# A minibinder for PHLOEM PROTEIN 2-LIKE A9-like protein

The target was PHLOEM PROTEIN 2-LIKE A9-like protein from Magnoliidae, or possibly one domain of it: MASQSHQKGSRDFGKTIIQITGPDGNGFKIKPKALDIIWGGDPRYWKVPDSDDGPAELLQVCWLEVSGWLELSKLAADKTYKVSFKVSMKPDAFGWSGSPVYLMAKVGGNKFIWKSANISGKPPGEEFIIPEDLKFTVKAADLITGDAKLNFGLYEIWRGRWKGGLVIHEVEISPVPGTTP

The starting minibinder was: QREEIKKLLKEFEEALKILEEKGDSVNYDKVFKKYPDAARGLRRFQQNNGKDVENAISYAKDKISILKAILAQ

Structure prediction before any mutation:
Amino acid sequence: MASQSHQKGSRDFGKTIIQITGPDGNGFKIKPKALDIIWGGDPRYWKVPDSDDGPAELLQVCWLEVSGWLELSKLAADKTYKVSFKVSMKPDAFGWSGSPVYLMAKVGGNKFIWKSANISGKPPGEEFIIPEDLKFTVKAADLITGDAKLNFGLYEIWRGRWKGGLVIHEVEISPVPGTTP
Amino acid sequence: QREEIKKLLKEFEEALKILEEKGDSVNYDKVFKKYPDAARGLRRFQQNNGKDVENAISYAKDKISILKAILAQ
Repeated sequence: MASQSHQKGSRDFGKTIIQITGPDGNGFKIKPKALDIIWGGDPRYWKVPDSDDGPAELLQVCWLEVSGWLELSKLAADKTYKVSFKVSMKPDAFGWSGSPVYLMAKVGGNKFIWKSANISGKPPGEEFIIPEDLKFTVKAADLITGDAKLNFGLYEIWRGRWKGGLVIHEVEISPVPGTTP
Repeated sequence: QREEIKKLLKEFEEALKILEEKGDSVNYDKVFKKYPDAARGLRRFQQNNGKDVENAISYAKDKISILKAILAQ
């Protein structure tokens, strides 16, 4: 049961987590309903999707934290992937100037890796990808534990200032061309 | 923003020290007043997960790990 204060992801393969088959192997699209969104259970702060394929719309927060995960067993060993968020900005977006967001990933028990992205100044309503190049490689050793996960997220939790107008459309985990499964 | 990240990290580290020292005896209202930036996350975490001090310790350690990863670069 999701609390009033945040959205716990509703993970449903085939609906909110969709496998994409391509020439470079399997990838995944993860819909906003499958994400953990702090403050996402409170309509003062987020407008979260009722449907499996709907976006999550940030109305306003000081603490931006959106995360998710995928079983490493869904990915191929010795293969490089990238993880990214597809987003857009509402016309009334605010609070992002001078405040890049951080996109983070952790493969199993390894340390977090990250890239930052500036989302201020984007044309309203146009979808774009953040970050451009957060890549990770799954090693066979990462698959040894039974609950091995890719953990990923979008963070801006330190500024303490209100920000809003971010729209999250999906997360994509995709194989990087030229690597073998 | 690097200074703001360092401030939040320090608050979580000091809060974690108190949580580990006091255990079940911790006064959360005092911790929240002293560490307002960390409290923005920890208070919400507790509203969703209860006030078990071991869960608060784990939460604080997770945030410390995230913040340290950013600052290491």

All structures and binding effects here came from computation, so experiments might tell a different story.

## Helices 3 and 4

The first variant changed binder Asn48 to Gln and Ala69 to Ser, and predicted binding was much stronger. On helix 3, position 48 gave up hydrogen bonds to target Ser5 and His6. On helix 4, Ser69 still hydrogen-bonded to target Trp114 and added packing against Phe112, while binder Ile66 and Ile70 also met Trp114. That closer fit against aromatic rings may explain the gain. This became the current lead.

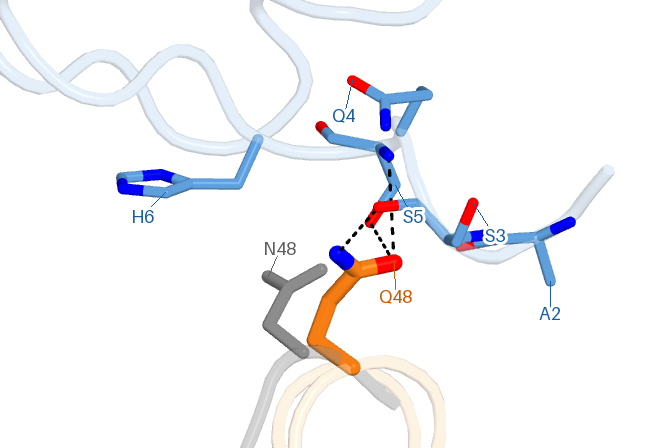
Asn48 to Gln near target Ser3, Ser5 and His6, with the old side chain gray, the new one orange and target residues blue. In every panel, a dashed line is a polar contact in that particular model; the text goes by what most predictions agree on, which may be fewer bonds.

Next came binder Arg44 to Ile with Ile70 to Met, and the modelled interaction got weaker. Ile44 reached beyond target Trp39 to His6, Ile38 and Trp63, and Met70 kept the same aromatic partners, but binder Leu67 lost target Trp158. Notice that extra contacts did not guarantee a better design.

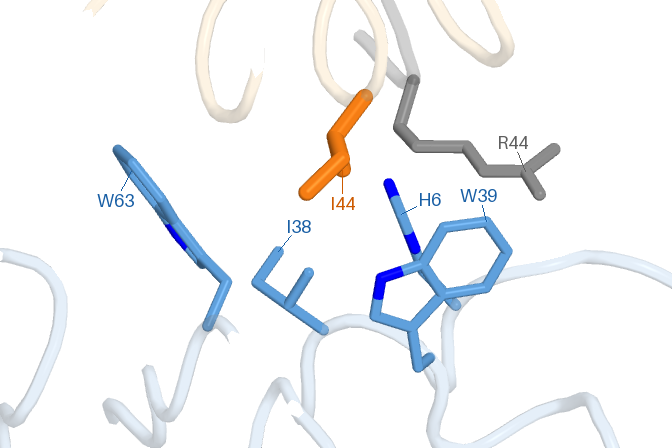
Arg44 to Ile beside target His6, Ile38, Trp39 and Trp63.

At the same positions, Arg44 to Thr with Ile70 to Tyr was predicted to be strongly deleterious. The binder could not be placed reliably. Tyrosine may have been too bulky for Ile70's place among target Tyr102, Trp114 and Trp158, though either change could have been responsible.

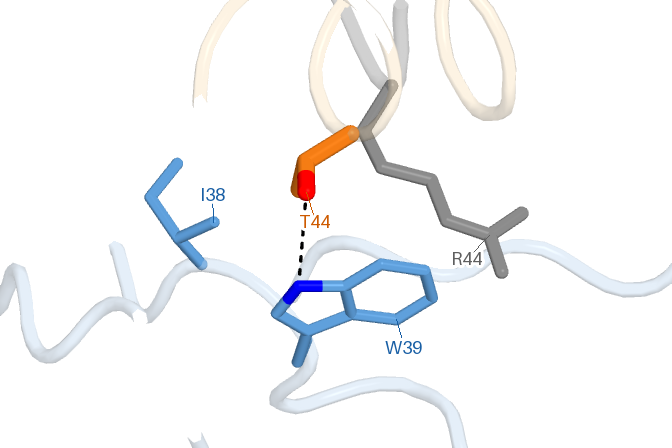
Arg44 to Thr beside target Ile38 and Trp39.

With binder Lys63 to Ala and Ser69 to Tyr, predicted binding was far weaker, and no dependable complex emerged. Alanine could not keep the lysine's salt bridge to target Glu65, and tyrosine plausibly crowded target Phe112 and Trp114.

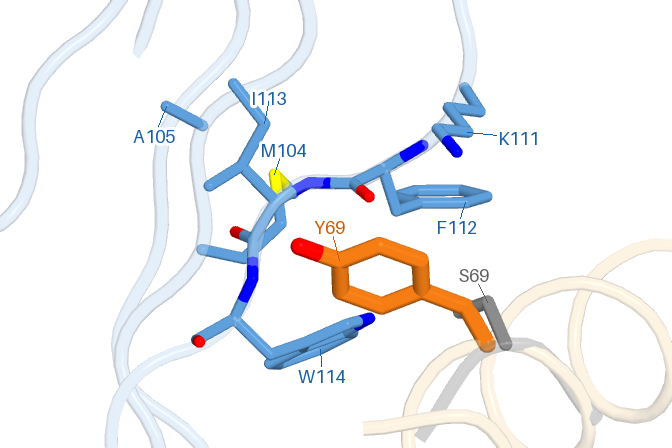
Ser69 to Tyr, overlaid on the earlier design's pose, near target Phe112 and Trp114.

A variant carrying binder Ile5 to Tyr and Gly41 to Phe was predicted to bind much worse. Its placement was uncertain too. Ile5, on helix 1, had rested against target Trp158, while Gly41 had grazed target Trp63, so there may have been little room for rings.

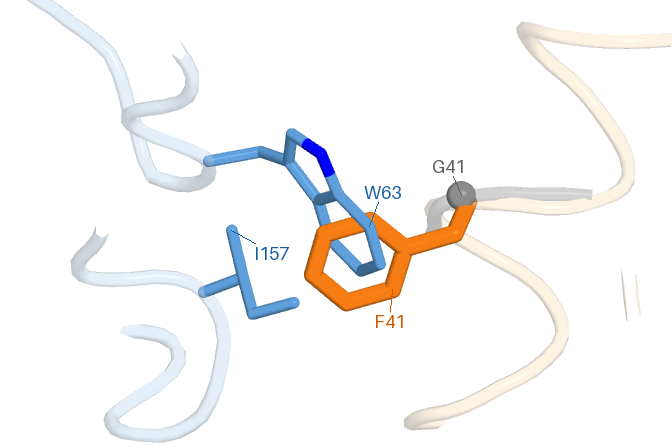
Binder Gly41 to Phe, overlaid on the earlier design's pose, near target Trp63 and Ile157.

When binder Ile66 to Val accompanied Ser69 to Val, the modelled interface deteriorated sharply, leaving no trustworthy pose. Shortening Ile66 may have loosened its packing against target Phe112, Trp114 and Tyr155, while valine at 69 put a branched, nonpolar group where a small hydroxyl had fitted.

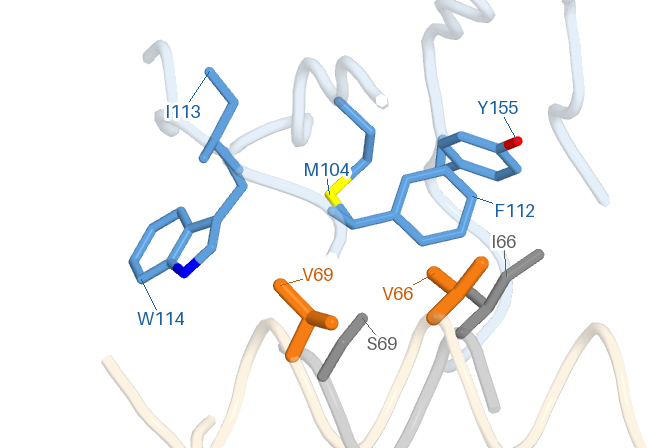
Ile66 to Val and Ser69 to Val beside target Phe112, Trp114 and Tyr155.

## The binder's N-terminus and the surface around target Trp63

Binder Gln1 to Glu with Glu4 to Leu was predicted to be beneficial. The salt bridge to target Arg159 passed from position 4 to Glu1, which also hydrogen-bonded to target Tyr102. Leu4 kept the packing against target Trp158 and Arg159. Farther away, binder Leu8 and Tyr59 gained contacts with target Trp63, so the benefit may have been partly indirect. Both changes entered the current lead.

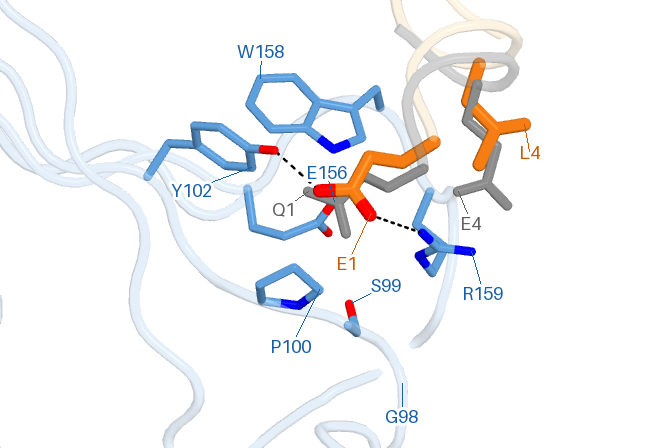
Gln1 to Glu and Glu4 to Leu near target Pro100, Tyr102, Trp158 and Arg159.

Changing binder Tyr59 to Asn and Ile70 to Met made the modelled interaction much weaker. Tyr59 had offered packing and hydrogen bonds to target Trp63 and Glu65, whereas the shorter asparagine held no lasting contact. Met70 kept its partners, which points toward the lost tyrosine, although methionine had also appeared in an earlier weaker variant.

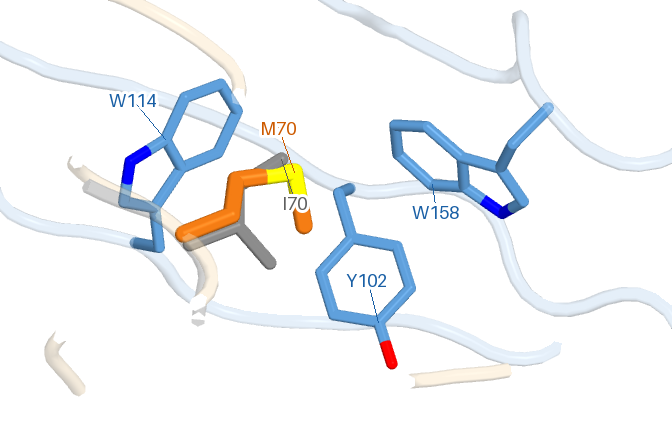
Ile70 to Met among target Tyr102, Trp114 and Trp158.

After binder Asp37 to Phe and Arg40 to Tyr, predicted binding was weaker. Phe37 met target Gly160, and Tyr40 added target Cys62 and a backbone hydrogen bond with Trp39. However, binder Glu1 lost its salt bridge and Ile70 lost target Tyr102. Perhaps accommodating the rings disturbed the fit elsewhere.

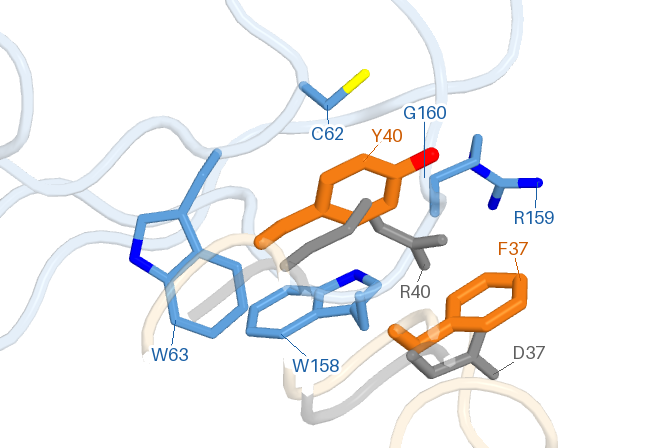
Asp37 to Phe and Arg40 to Tyr near target Cys62, Trp63 and Gly160.

## Target Trp39 and the aromatic strands

With binder Arg44 to Gly and Gln47 to Ala, the modelled interface improved. Arg44 had lain against target Ile38 and Trp39, which glycine only brushed, and position 47 had no stable contact either way. Removing bulk may have let helix 3 settle, since binder Arg40 gained a backbone hydrogen bond with target Trp39, Phe45 met target Ile38, and Gln48 met target Gln7. The pair joined the current lead.

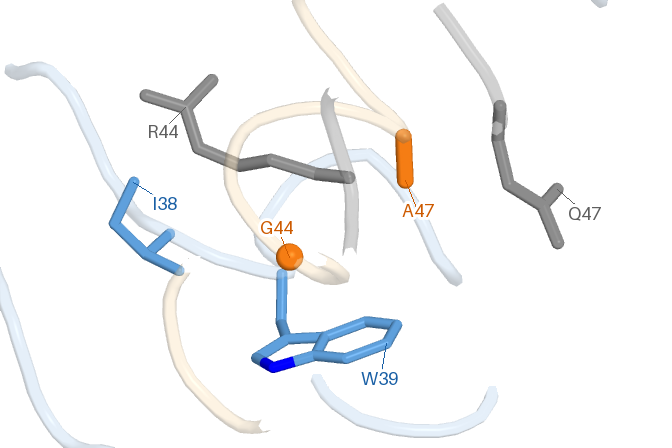
Arg44 to Gly and Gln47 to Ala near target Ile38 and Trp39, with the old binder overlaid on the new pose.

Binder Asn49 to Trp with Ile66 to Lys was predicted to be highly deleterious. Trp49 found target His6, Ile38 and Trp39, but the binder shifted and its Arg40 lost target Trp39 and Trp63. Of Ile66's aromatic partners, Lys66 kept only target Tyr155. A charged group probably suited that patch poorly, though the tryptophan may also have driven the shift.

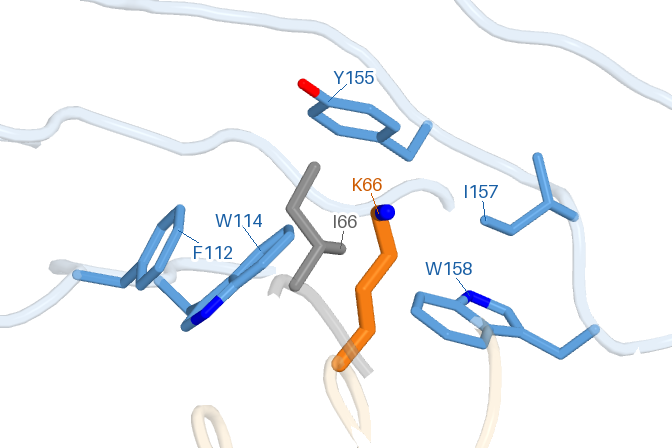
Ile66 to Lys near target Phe112, Trp114 and Tyr155.

## The interface edges and target Glu65

For binder Leu4 to Gly with Lys51 to Tyr, predicted binding was about the same. Glycine surrendered most of the packing against target Trp158 and Arg159, and loop position 51 had no steady partner before or after. The leucine therefore seemed dispensable, but the current lead stayed.

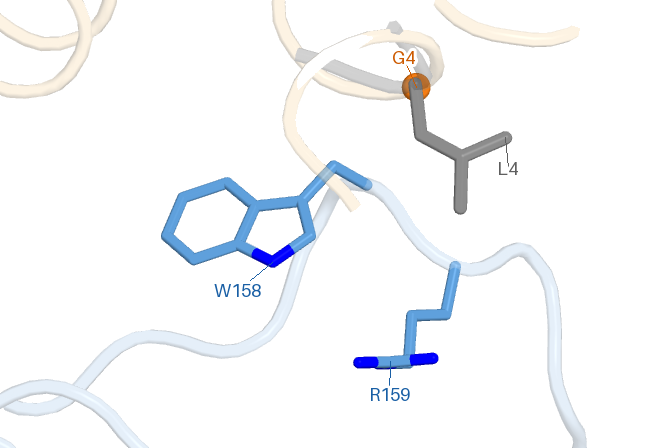
Leu4 to Gly beside target Trp158 and Arg159.

Binder Leu4 to Glu with Gln48 to Asp was predicted to be neutral and was not kept. Glu4 packed much as leucine had. Gln48 had hydrogen-bonded to the target backbone at Gln7, Ile37 and Trp39, while Asp48 bonded to Ser5 and His6 instead. One polar network apparently stood in for another.

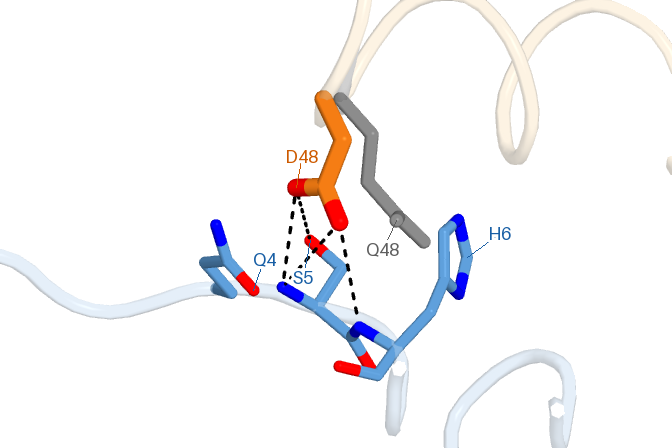
Gln48 to Asp near target Gln4, Ser5 and His6, with the old binder overlaid on the new pose.

Then came binder Arg40 to Glu with Tyr59 to Phe, and the modelled interaction got far weaker. Glu40 still touched target Trp63 but lost the backbone hydrogen bond with Trp39. Lacking a hydroxyl, Phe59 lost the hydrogen bonds to target Trp63 and Glu65. Both replacements of Tyr59 had thus fared badly, suggesting that its hydroxyl mattered, although neither was tested alone.

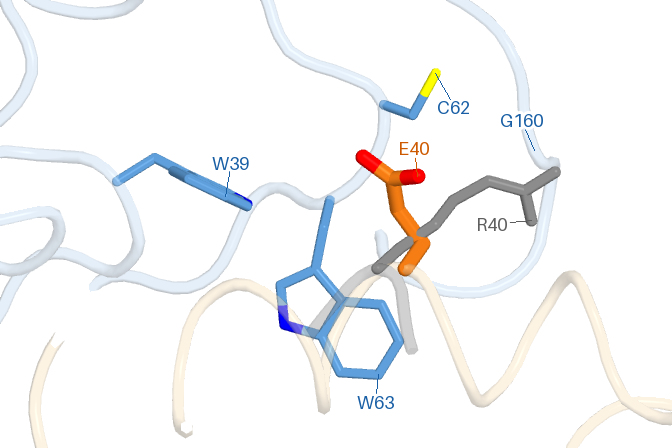
Arg40 to Glu near target Trp39, Cys62 and Trp63.

Changing binder Glu1 to Arg and Lys51 to Met left predicted binding essentially unchanged, and neither was carried forward. Arg1 leaned on target Trp158 and put a like charge near Arg159, while Met51 found no partner. So the Glu1 salt bridge appeared to be either minor or replaceable by packing.

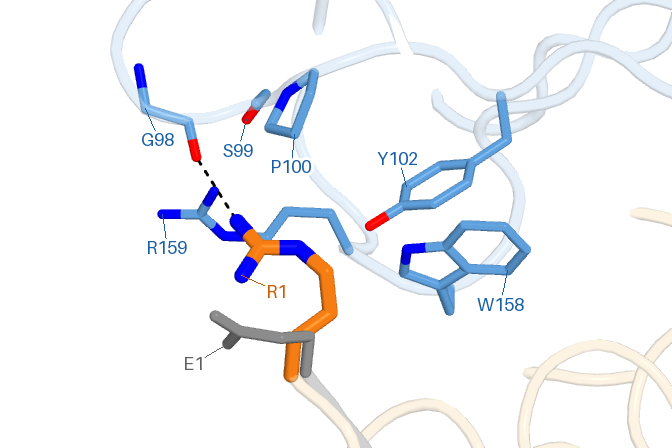
Glu1 to Arg near target Pro100, Trp158 and Arg159.

The variant with binder Arg43 to Tyr and Gln48 to His was predicted to bind worse. Tyr43 preserved the contact with target Trp39, but histidine lost glutamine's hydrogen bonds to the target backbone, and binder Phe45 left target Ile38. Unlike aspartate, histidine formed no substitute bonds, which may explain the difference.

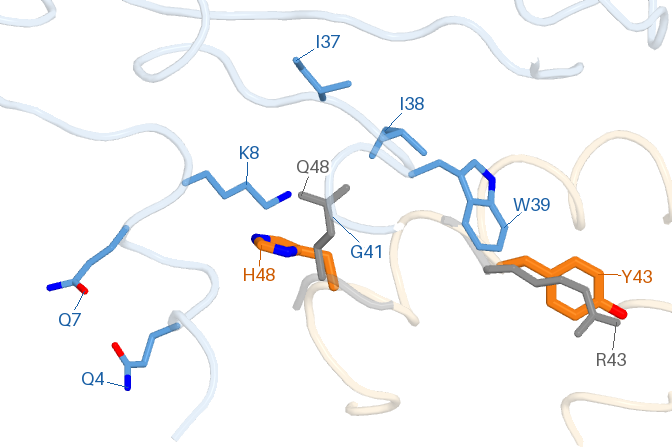
Arg43 to Tyr and Gln48 to His near target Gln7, Ile37, Ile38 and Trp39.

## The whole interface

The best design carried Gln1 to Glu, Glu4 to Leu, Arg44 to Gly, Gln47 to Ala, Asn48 to Gln and Ala69 to Ser. It was predicted to bind far better than the start, with a confidently modelled interface.

Its sequence was: ERELIKKLLKEFEEALKILEEKGDSVNYDKVFKKYPDAARGLRGFQAQNGKDVENAISYAKDKISILKSILAQ

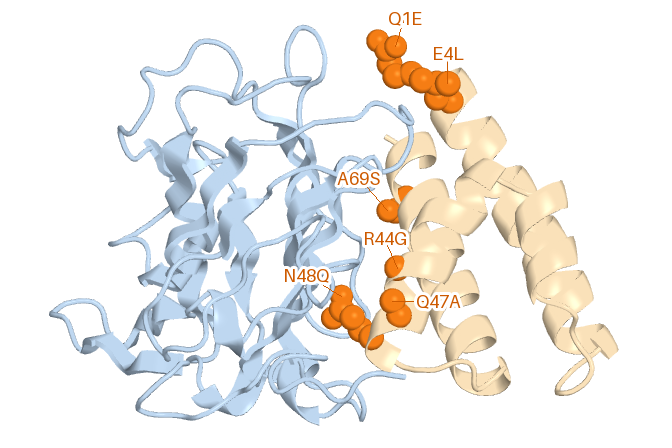
The final complex, with the target pale blue, the binder pale orange and side chains that differ from the start as orange spheres.

So what did this target want? Because changes came in pairs, each preference remains an inference. The predictions favored aliphatic side chains against its aromatic surface, with binder Ile66 and Ile70 together covering target Phe112, Trp114, Tyr155 and Trp158. Binder Ile5, Leu8 and Leu67 also surrounded Trp158, and a small serine at 69 fitted beside target Phe112 and Trp114.

Among polar contacts, they favored binder Tyr59 and Lys63 facing target Glu65, Arg40 beside target Trp39 and Trp63, and a residue at 48, such as glutamine or aspartate, that could hydrogen-bond to the target's loops. Small residues suited binder positions 44 and 47, while 1, 4 and 51 were tolerant.

The predictions argued against variants that shortened or charged binder position 66, enlarged 69, replaced Ile70, removed the Tyr59 hydroxyl or added aromatic bulk along helix 3.